Scientist: A proline sits in a short loop between two strands of our target, the aldehyde-activating protein from Bdellovibrio bacteriovorus. The binder is an antibody Fv, numbered sequentially along each chain.

The target reads: MKILKGSCHCKNIEVEVGIETDPANLQPRSCDCDFCVKHHAAYVSDPRGFLKIQYKSESLLGLYKQGTGTADFIFCQNCGILVGVIYKTPATIYGAVHSHILEANFQEEVTVSPKKLDKQAKTQRWEEVWFPDVMLGP

The starting design reads: VH: EVKLVESGGGLGQPGGSLRLSCATSGFFFHWTAMNWARQPPGKALEWLGFINIDNGIPTTEYSASVKGRFTISRDNSQGILYLQMNTLRAEDSATYYCARIDTYRDDYWGQGTSVTVSS VL: DVLMTQTPLSLPVSLGDQASISCRFSQSLLHSSGNNHLEWYLQKSGQSPKLLIYKASNRNSGVPDRFSGSGSGTDFTLKISRVEAEDLGVYYCFQLLETPFTFGGGTKLEIK

Predicted starting complex, target first:
Amino acid sequence: MKILKGSCHCKNIEVEVGIETDPANLQPRSCDCDFCVKHHAAYVSDPRGFLKIQYKSESLLGLYKQGTGTADFIFCQNCGILVGVIYKTPATIYGAVHSHILEANFQEEVTVSPKKLDKQAKTQRWEEVWFPDVMLGP
Amino acid sequence: EVKLVESGGGLGQPGGSLRLSCATSGFFFHWTAMNWARQPPGKALEWLGFINIDNGIPTTEYSASVKGRFTISRDNSQGILYLQMNTLRAEDSATYYCARIDTYRDDYWGQGTSVTVSS
Amino acid sequence: DVLMTQTPLSLPVSLGDQASISCRFSQSLLHSSGNNHLEWYLQKSGQSPKLLIYKASNRNSGVPDRFSGSGSGTDFTLKISRVEAEDLGVYYCFQLLETPFTFGGGTKLEIK
């Protein structure tokens, strides 16, 4: 398992991910929805890995819902950097991290169109491809 | 350290009400899904329901045994989980637990609070 | 609802014996991620439940290696290779794939 680190610009939110796939072989997924296009956002995840999001205080962790309102986008409230996205179920938090905040070189991004999926298909895909071991804490 | 402490148990009457509290500390309660479970004396554990985190609208689910009679709520500013028990029945007599339950080893349980509903 | 059967309900042992506890479910607990959403708990007399095994086979921190979980899909087993006095109590399997989440009926591990 390889460990990658990253943060928002002001470092009030720091991330650590564990992935089984070599970053050089991993294609970040560039979402073509309006919100993600405005952010030039692309995401990485590994269903066999973990995502740790650590913040200095709860007030620095911003949330934004869009579309169906099913997932939460995570921002730093101080510097405004998009950190990632999470989807909460009763027993599991799934997540993906904004690839540009990670200290790693990835393959070329691939465009994906989650907006073409209904809610059930979208959440099923997240449960299959996102990090299923997500920890949020100070 | 993570702590979960239930309170509010005691004697109830059939048809009456009780409100249980679970004081929490040591974790990010605001975003954490929380559960209630119970155990009648000498019987198996029973999951009662959960309250999930959302952006201002709580999502709850209940077991069939308590649906419509019990309500789970939370106060995120104080870090307190609640169980409002209405229309009490003798079969509700049990030790009640609050719990943080996750598929990835993040499971914590309180010590429990006892509820006895007189017959 | 996910239905299940935990066996046996009572398991009398001598210290040092092997112990085996089984849970069977009406549907698969194998999530699309490749993980089974099945946990094992031990509840000692007068105490709250304590997590032993998560994802069917992963030992929780501090759990001795004499405990092992196995199985996938609908059939799961908890084994204790050599029972010690501290292992006595009631064991539960617990599914958390679909609501309502459900506990098994419990297995009381007790001295003969």

Colleague: All the structures and binding effects are computed rather than measured, so they may be mistaken.

Scientist: The starting design is our first template, with no reliable pose to show contacts. Could changing light-chain serine 33 to aspartate, in CDR-L1, give a tighter hold?

Colleague: Yes, a tighter predicted hold, and this variant becomes the template. The aspartate hydrogen-bonds to target Tyr94 and rests against both it and target Glu127. A carboxylate suits a tyrosine hydroxyl, which may help anchor the loop.

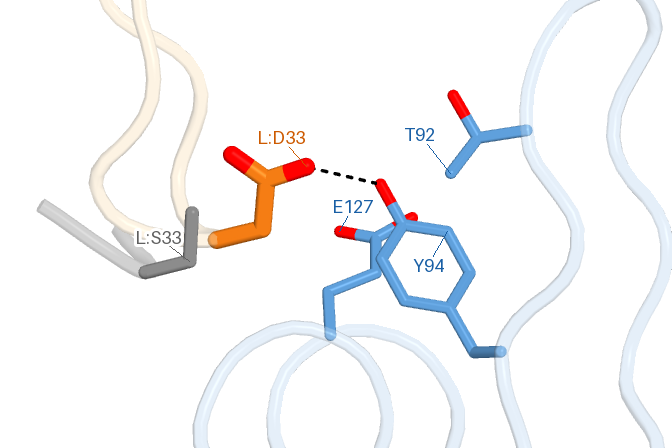
Light-chain serine 33 to aspartate, with the old side chain gray, the new one orange, and target Thr92, Tyr94 and Glu127 blue. The close-ups each come from a single predicted structure, whose polar contacts are dashed; the discussion ignores those that don't recur across predictions.

Scientist: In CDR-H1, heavy-chain Phe28 lies against target Glu58, Leu61 and Leu136. Describe how the phenylalanine 28 to tyrosine variant binds.

Colleague: More weakly than the template, in the prediction. The ring keeps target Leu136 but shifts to Lys52, Met135 and Gly137. Its added hydroxyl may fit poorly beside the leucines.

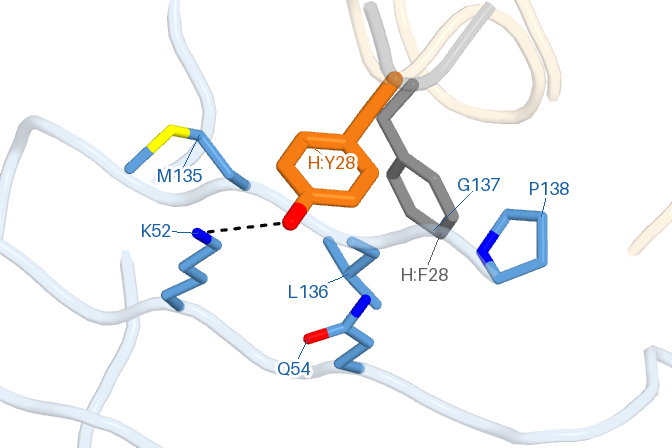
Heavy-chain phenylalanine 28 to tyrosine, with the old binder laid onto the new pose near target Lys52, Met135 and Leu136.

Scientist: Heavy-chain Asn55, in CDR-H2, grazes target Lys65, while light-chain Asp33 meets target Tyr94 and Glu127. Tell me whether asparagine 55 to tryptophan with aspartate 33 to arginine leaves binding better or worse.

Colleague: Far worse, as modelled, with no dependable pose. Losing the aspartate's hydrogen bond could matter, as could the tryptophan's bulk, but their effects cannot be separated.

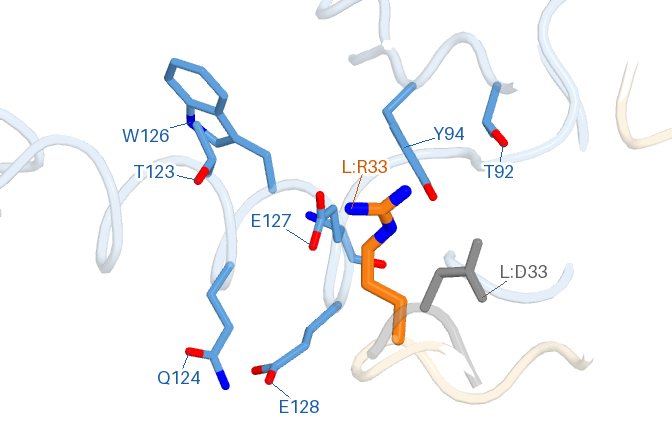
Light-chain aspartate 33 to arginine, with the variant laid onto the earlier pose near target Tyr94 and Glu127.

Scientist: Light-chain His31, in CDR-L1, touches target Glu127. True or false: with histidine 31 to aspartate, the binder no longer binds as well as the template.

Colleague: True, it is predicted to bind far less well, and its placement becomes uncertain. A second acid in this loop probably repels target Glu127.

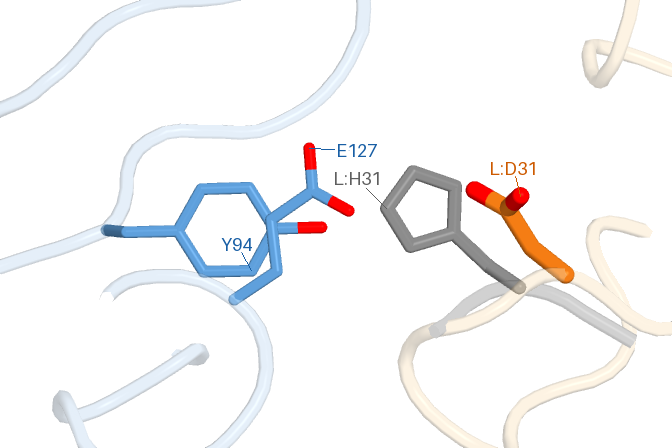
Light-chain histidine 31 to aspartate, with target Tyr94 and Glu127.

Scientist: Heavy-chain Thr32, in CDR-H1, only brushes target Lys88. Report the expected outcome of threonine 32 to tyrosine.

Colleague: Likely improved, and this becomes the template. The tyrosine leans on target Ile93 and hydrogen-bonds to the backbone of target Leu136, apparently spanning a gap that threonine cannot. Heavy-chain Phe28 also trades the target's leucines for Ser57, Gly137 and Pro138.

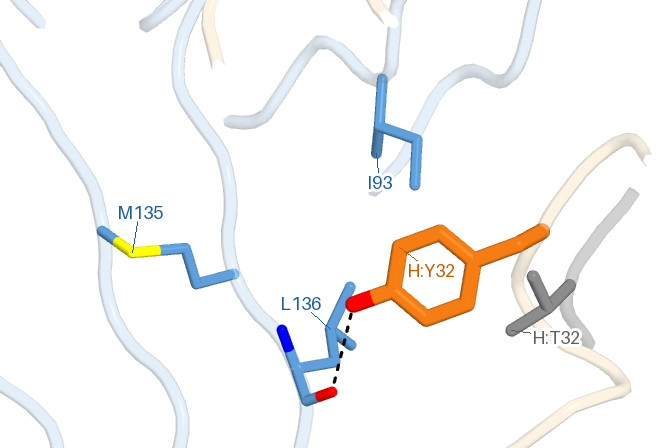
Heavy-chain threonine 32 to tyrosine, with target Ile93, Met135 and Leu136.

Scientist: Heavy-chain Asn52, in CDR-H2, scarcely reaches target Lys88, Thr89 and that loop proline, Pro90. Light-chain His31 still touches target Glu127. Could asparagine 52 to methionine with histidine 31 to arginine tighten the hold?

Colleague: Yes, the computed hold is far tighter, and both edits enter the template. The methionine settles against all three residues, while the arginine forms a salt bridge with target Glu127. Fuller packing and complementary charge may both contribute, though neither edit can take the credit alone.

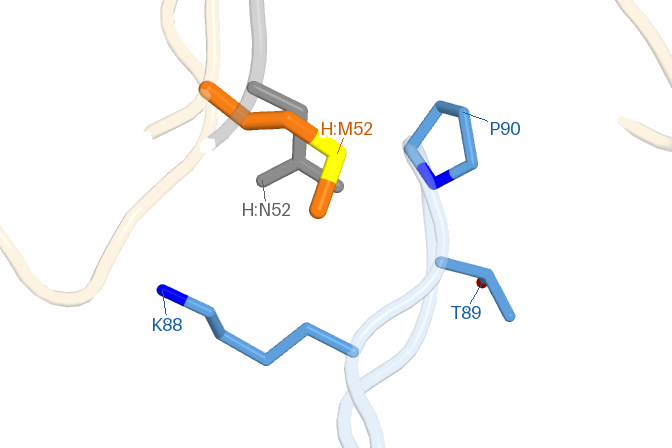
Heavy-chain asparagine 52 to methionine, with target Lys88, Thr89 and Pro90.

Scientist: In CDR-H3, heavy-chain Arg105 forms a salt bridge with target Asp133 and contacts target Met135. Describe how the arginine 105 to threonine variant compares.

Colleague: It is expected to bind more weakly than the template. Threonine keeps the methionine contact but is short and uncharged, so the missing salt bridge is the likely cost.

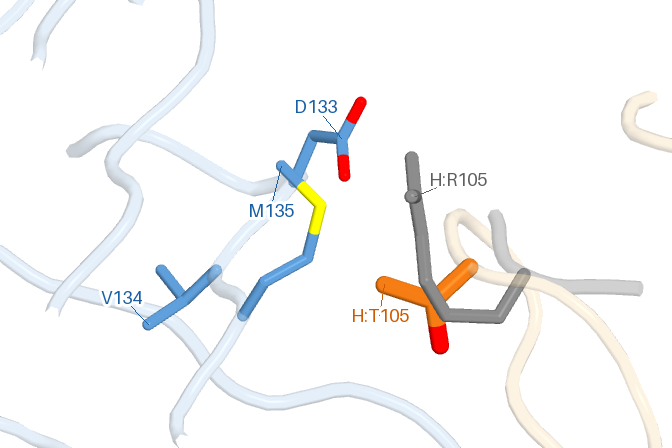
Heavy-chain arginine 105 to threonine, with target Asp133 and Met135.

Scientist: Heavy-chain Phe28 sits against target Tyr55, Ser57, Glu58, Gly137 and Pro138. In the same loop, heavy-chain Trp31 hydrogen-bonds to target Tyr55 and covers Leu61, Leu63 and Leu136. Is binding better or worse with phenylalanine 28 to lysine and tryptophan 31 to methionine?

Colleague: Far worse, by prediction. The lysine gains a salt bridge with target Glu58 but touches less of the site, and the methionine keeps only target Leu136. A charge pair seemingly cannot make up for losing both aromatic side chains.

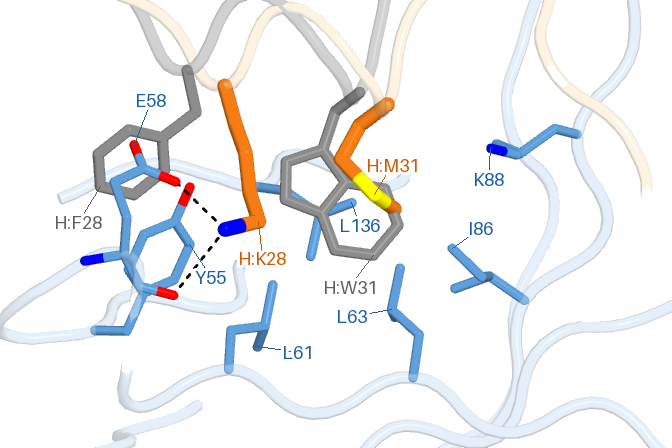
Heavy-chain phenylalanine 28 to lysine and tryptophan 31 to methionine, with target Tyr55, Glu58, Leu61, Leu63 and Leu136.

Scientist: Heavy-chain Trp31 meets that tyrosine and those leucines, while heavy-chain Met52 lies along target Lys88 to Pro90. True or false: with tryptophan 31 to tyrosine and methionine 52 to aspartate, the binder no longer binds as well.

Colleague: True, modelled binding is weaker. The new tyrosine moves toward target Asp72, Ile86, Lys88 and Ile93. The aspartate forms a salt bridge with target Lys88 but leaves Thr89 and Pro90. Either change could be responsible.

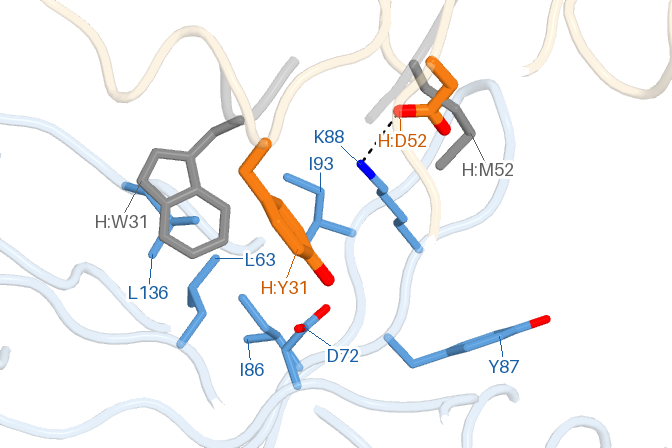
Heavy-chain tryptophan 31 to tyrosine and methionine 52 to aspartate, with target Asp72, Ile86, Lys88 and Ile93.

Scientist: Heavy-chain His30, in CDR-H1, touches and hydrogen-bonds to target Glu58. Report the expected outcome of histidine 30 to serine.

Colleague: Likely comparable, so the template keeps histidine. Serine hydrogen-bonds to the same glutamate through both side chain and backbone, suggesting that the ring is dispensable.

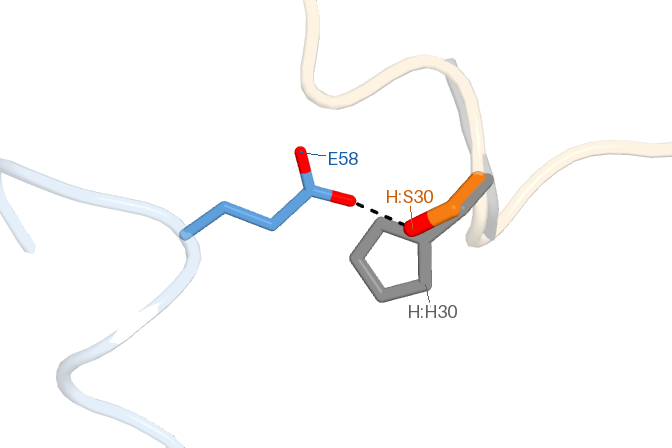
Heavy-chain histidine 30 to serine, with target Glu58.

Scientist: In CDR-H1, heavy-chain Ala33 touches target Pro90, and heavy-chain Trp31 has its tyrosine and leucine partners. Could tryptophan 31 to tyrosine with alanine 33 to valine give a tighter hold?

Colleague: No, the predicted hold stays similar, and the template stands. Valine keeps the proline contact. The new tyrosine again lies near target Ile86 and Ile93, and hydrogen-bonds to the backbone of target Tyr87. These contacts may offset those lost, unless the valine is compensating.

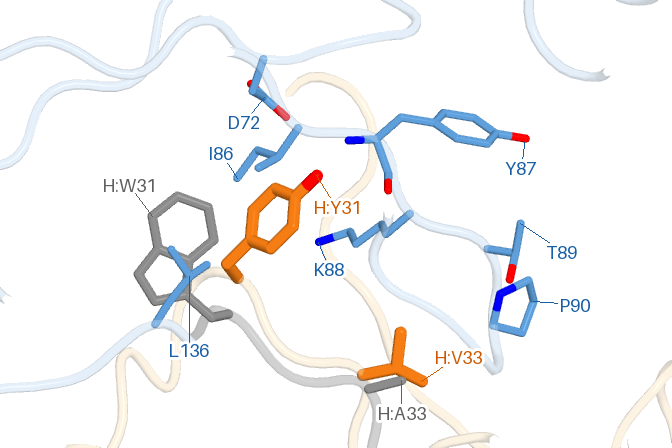
Heavy-chain tryptophan 31 to tyrosine and alanine 33 to valine, with target Ile86, Tyr87, Lys88 and Pro90.

Scientist: Heavy-chain Phe28 contacts the patch around target Tyr55 and Pro138, and heavy-chain Arg105 meets target Asp133 and Met135. Tell me whether phenylalanine 28 to tryptophan with arginine 105 to valine leaves binding better or worse.

Colleague: Worse, as computed. Tryptophan keeps the phenylalanine's partners, while valine retains only target Met135. As with threonine there, the lost salt bridge is a plausible cause, though the larger ring could contribute.

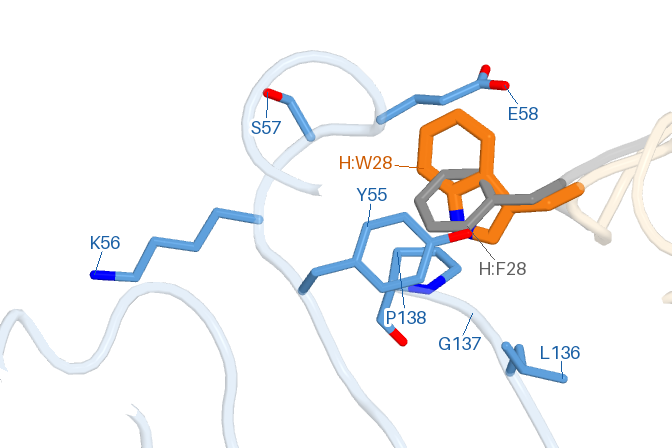
Heavy-chain phenylalanine 28 to tryptophan, with target Tyr55, Ser57, Glu58 and Pro138.

Scientist: Heavy-chain Met52 rests on target Lys88, Thr89 and Pro90. True or false: with methionine 52 to serine, the binder no longer matches the template.

Colleague: True, it is predicted to bind less well. Serine only skims target Lys88, and heavy-chain Ala33 loses target Pro90. Serine is probably too small to fill the space.

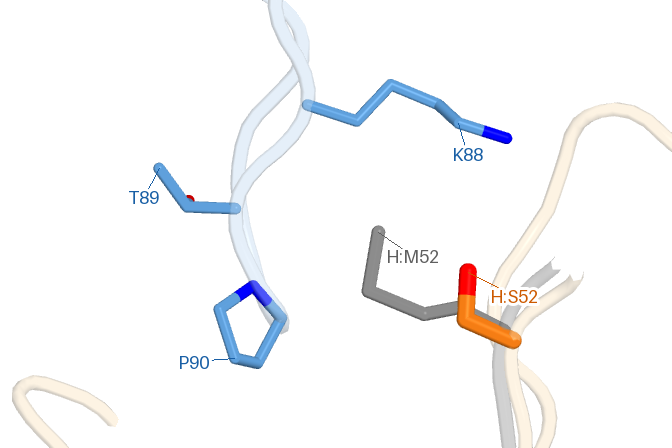
Heavy-chain methionine 52 to serine, with target Lys88, Thr89 and Pro90.

Scientist: Starting from those same contacts, report the expected outcome of heavy-chain methionine 52 to aspartate alone.

Colleague: Likely impaired relative to the template. A salt bridge with target Lys88 forms, but the packing disappears, as does the hydrogen bond from the heavy-chain Ile53 backbone to that lysine. Nonpolar reach appears to matter more here than charge.

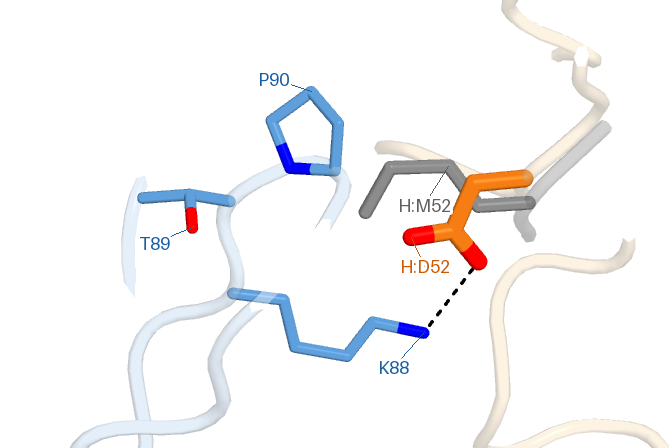
Heavy-chain methionine 52 to aspartate, with target Lys88, Thr89 and Pro90.

Scientist: Which design comes out best overall?

Colleague: The one carrying light-chain serine 33 to aspartate and histidine 31 to arginine, plus heavy-chain threonine 32 to tyrosine and asparagine 52 to methionine. It is predicted to bind far better than the start, with a confidently modelled interface.

Its sequence is: VH: EVKLVESGGGLGQPGGSLRLSCATSGFFFHWYAMNWARQPPGKALEWLGFIMIDNGIPTTEYSASVKGRFTISRDNSQGILYLQMNTLRAEDSATYYCARIDTYRDDYWGQGTSVTVSS VL: DVLMTQTPLSLPVSLGDQASISCRFSQSLLRSDGNNHLEWYLQKSGQSPKLLIYKASNRNSGVPDRFSGSGSGTDFTLKISRVEAEDLGVYYCFQLLETPFTFGGGTKLEIK

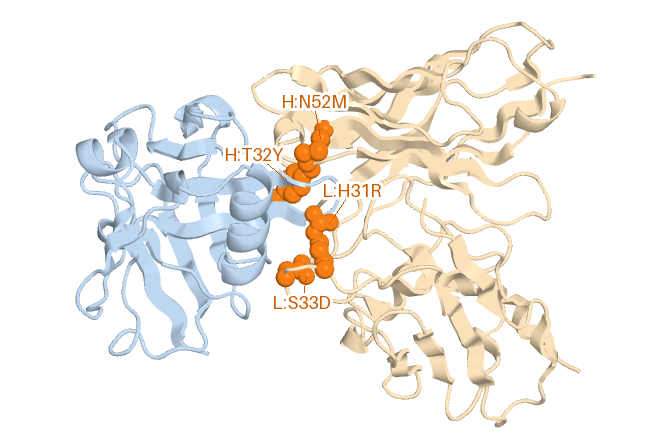
The whole final complex, with the target pale blue, the binder pale orange and the side chains that differ from the start as orange spheres.

Scientist: So what does this target want from a binder?

Colleague: The predictions favor mostly nonpolar packing around target Pro90 and Ala91, supplied by heavy-chain Met52 and Phe50 and light-chain Leu96 and Phe101. They also favor aromatics in CDR-H1: heavy-chain Phe28, Trp31 over the target's leucines, and Tyr32 reaching target Ile93. Heavy-chain position 30 accepts histidine or serine as a hydrogen-bond partner for target Glu58.

The favored charges are light-chain Asp33 beside target Tyr94, light-chain Arg31 facing target Glu127, and heavy-chain Arg105 facing target Asp133. The predictions argue against aspartate at light-chain 31, tyrosine at heavy-chain 28, short polar residues at heavy-chain 52, and giving up the charge at heavy-chain 105. They also discourage trading broad packing for a new salt bridge.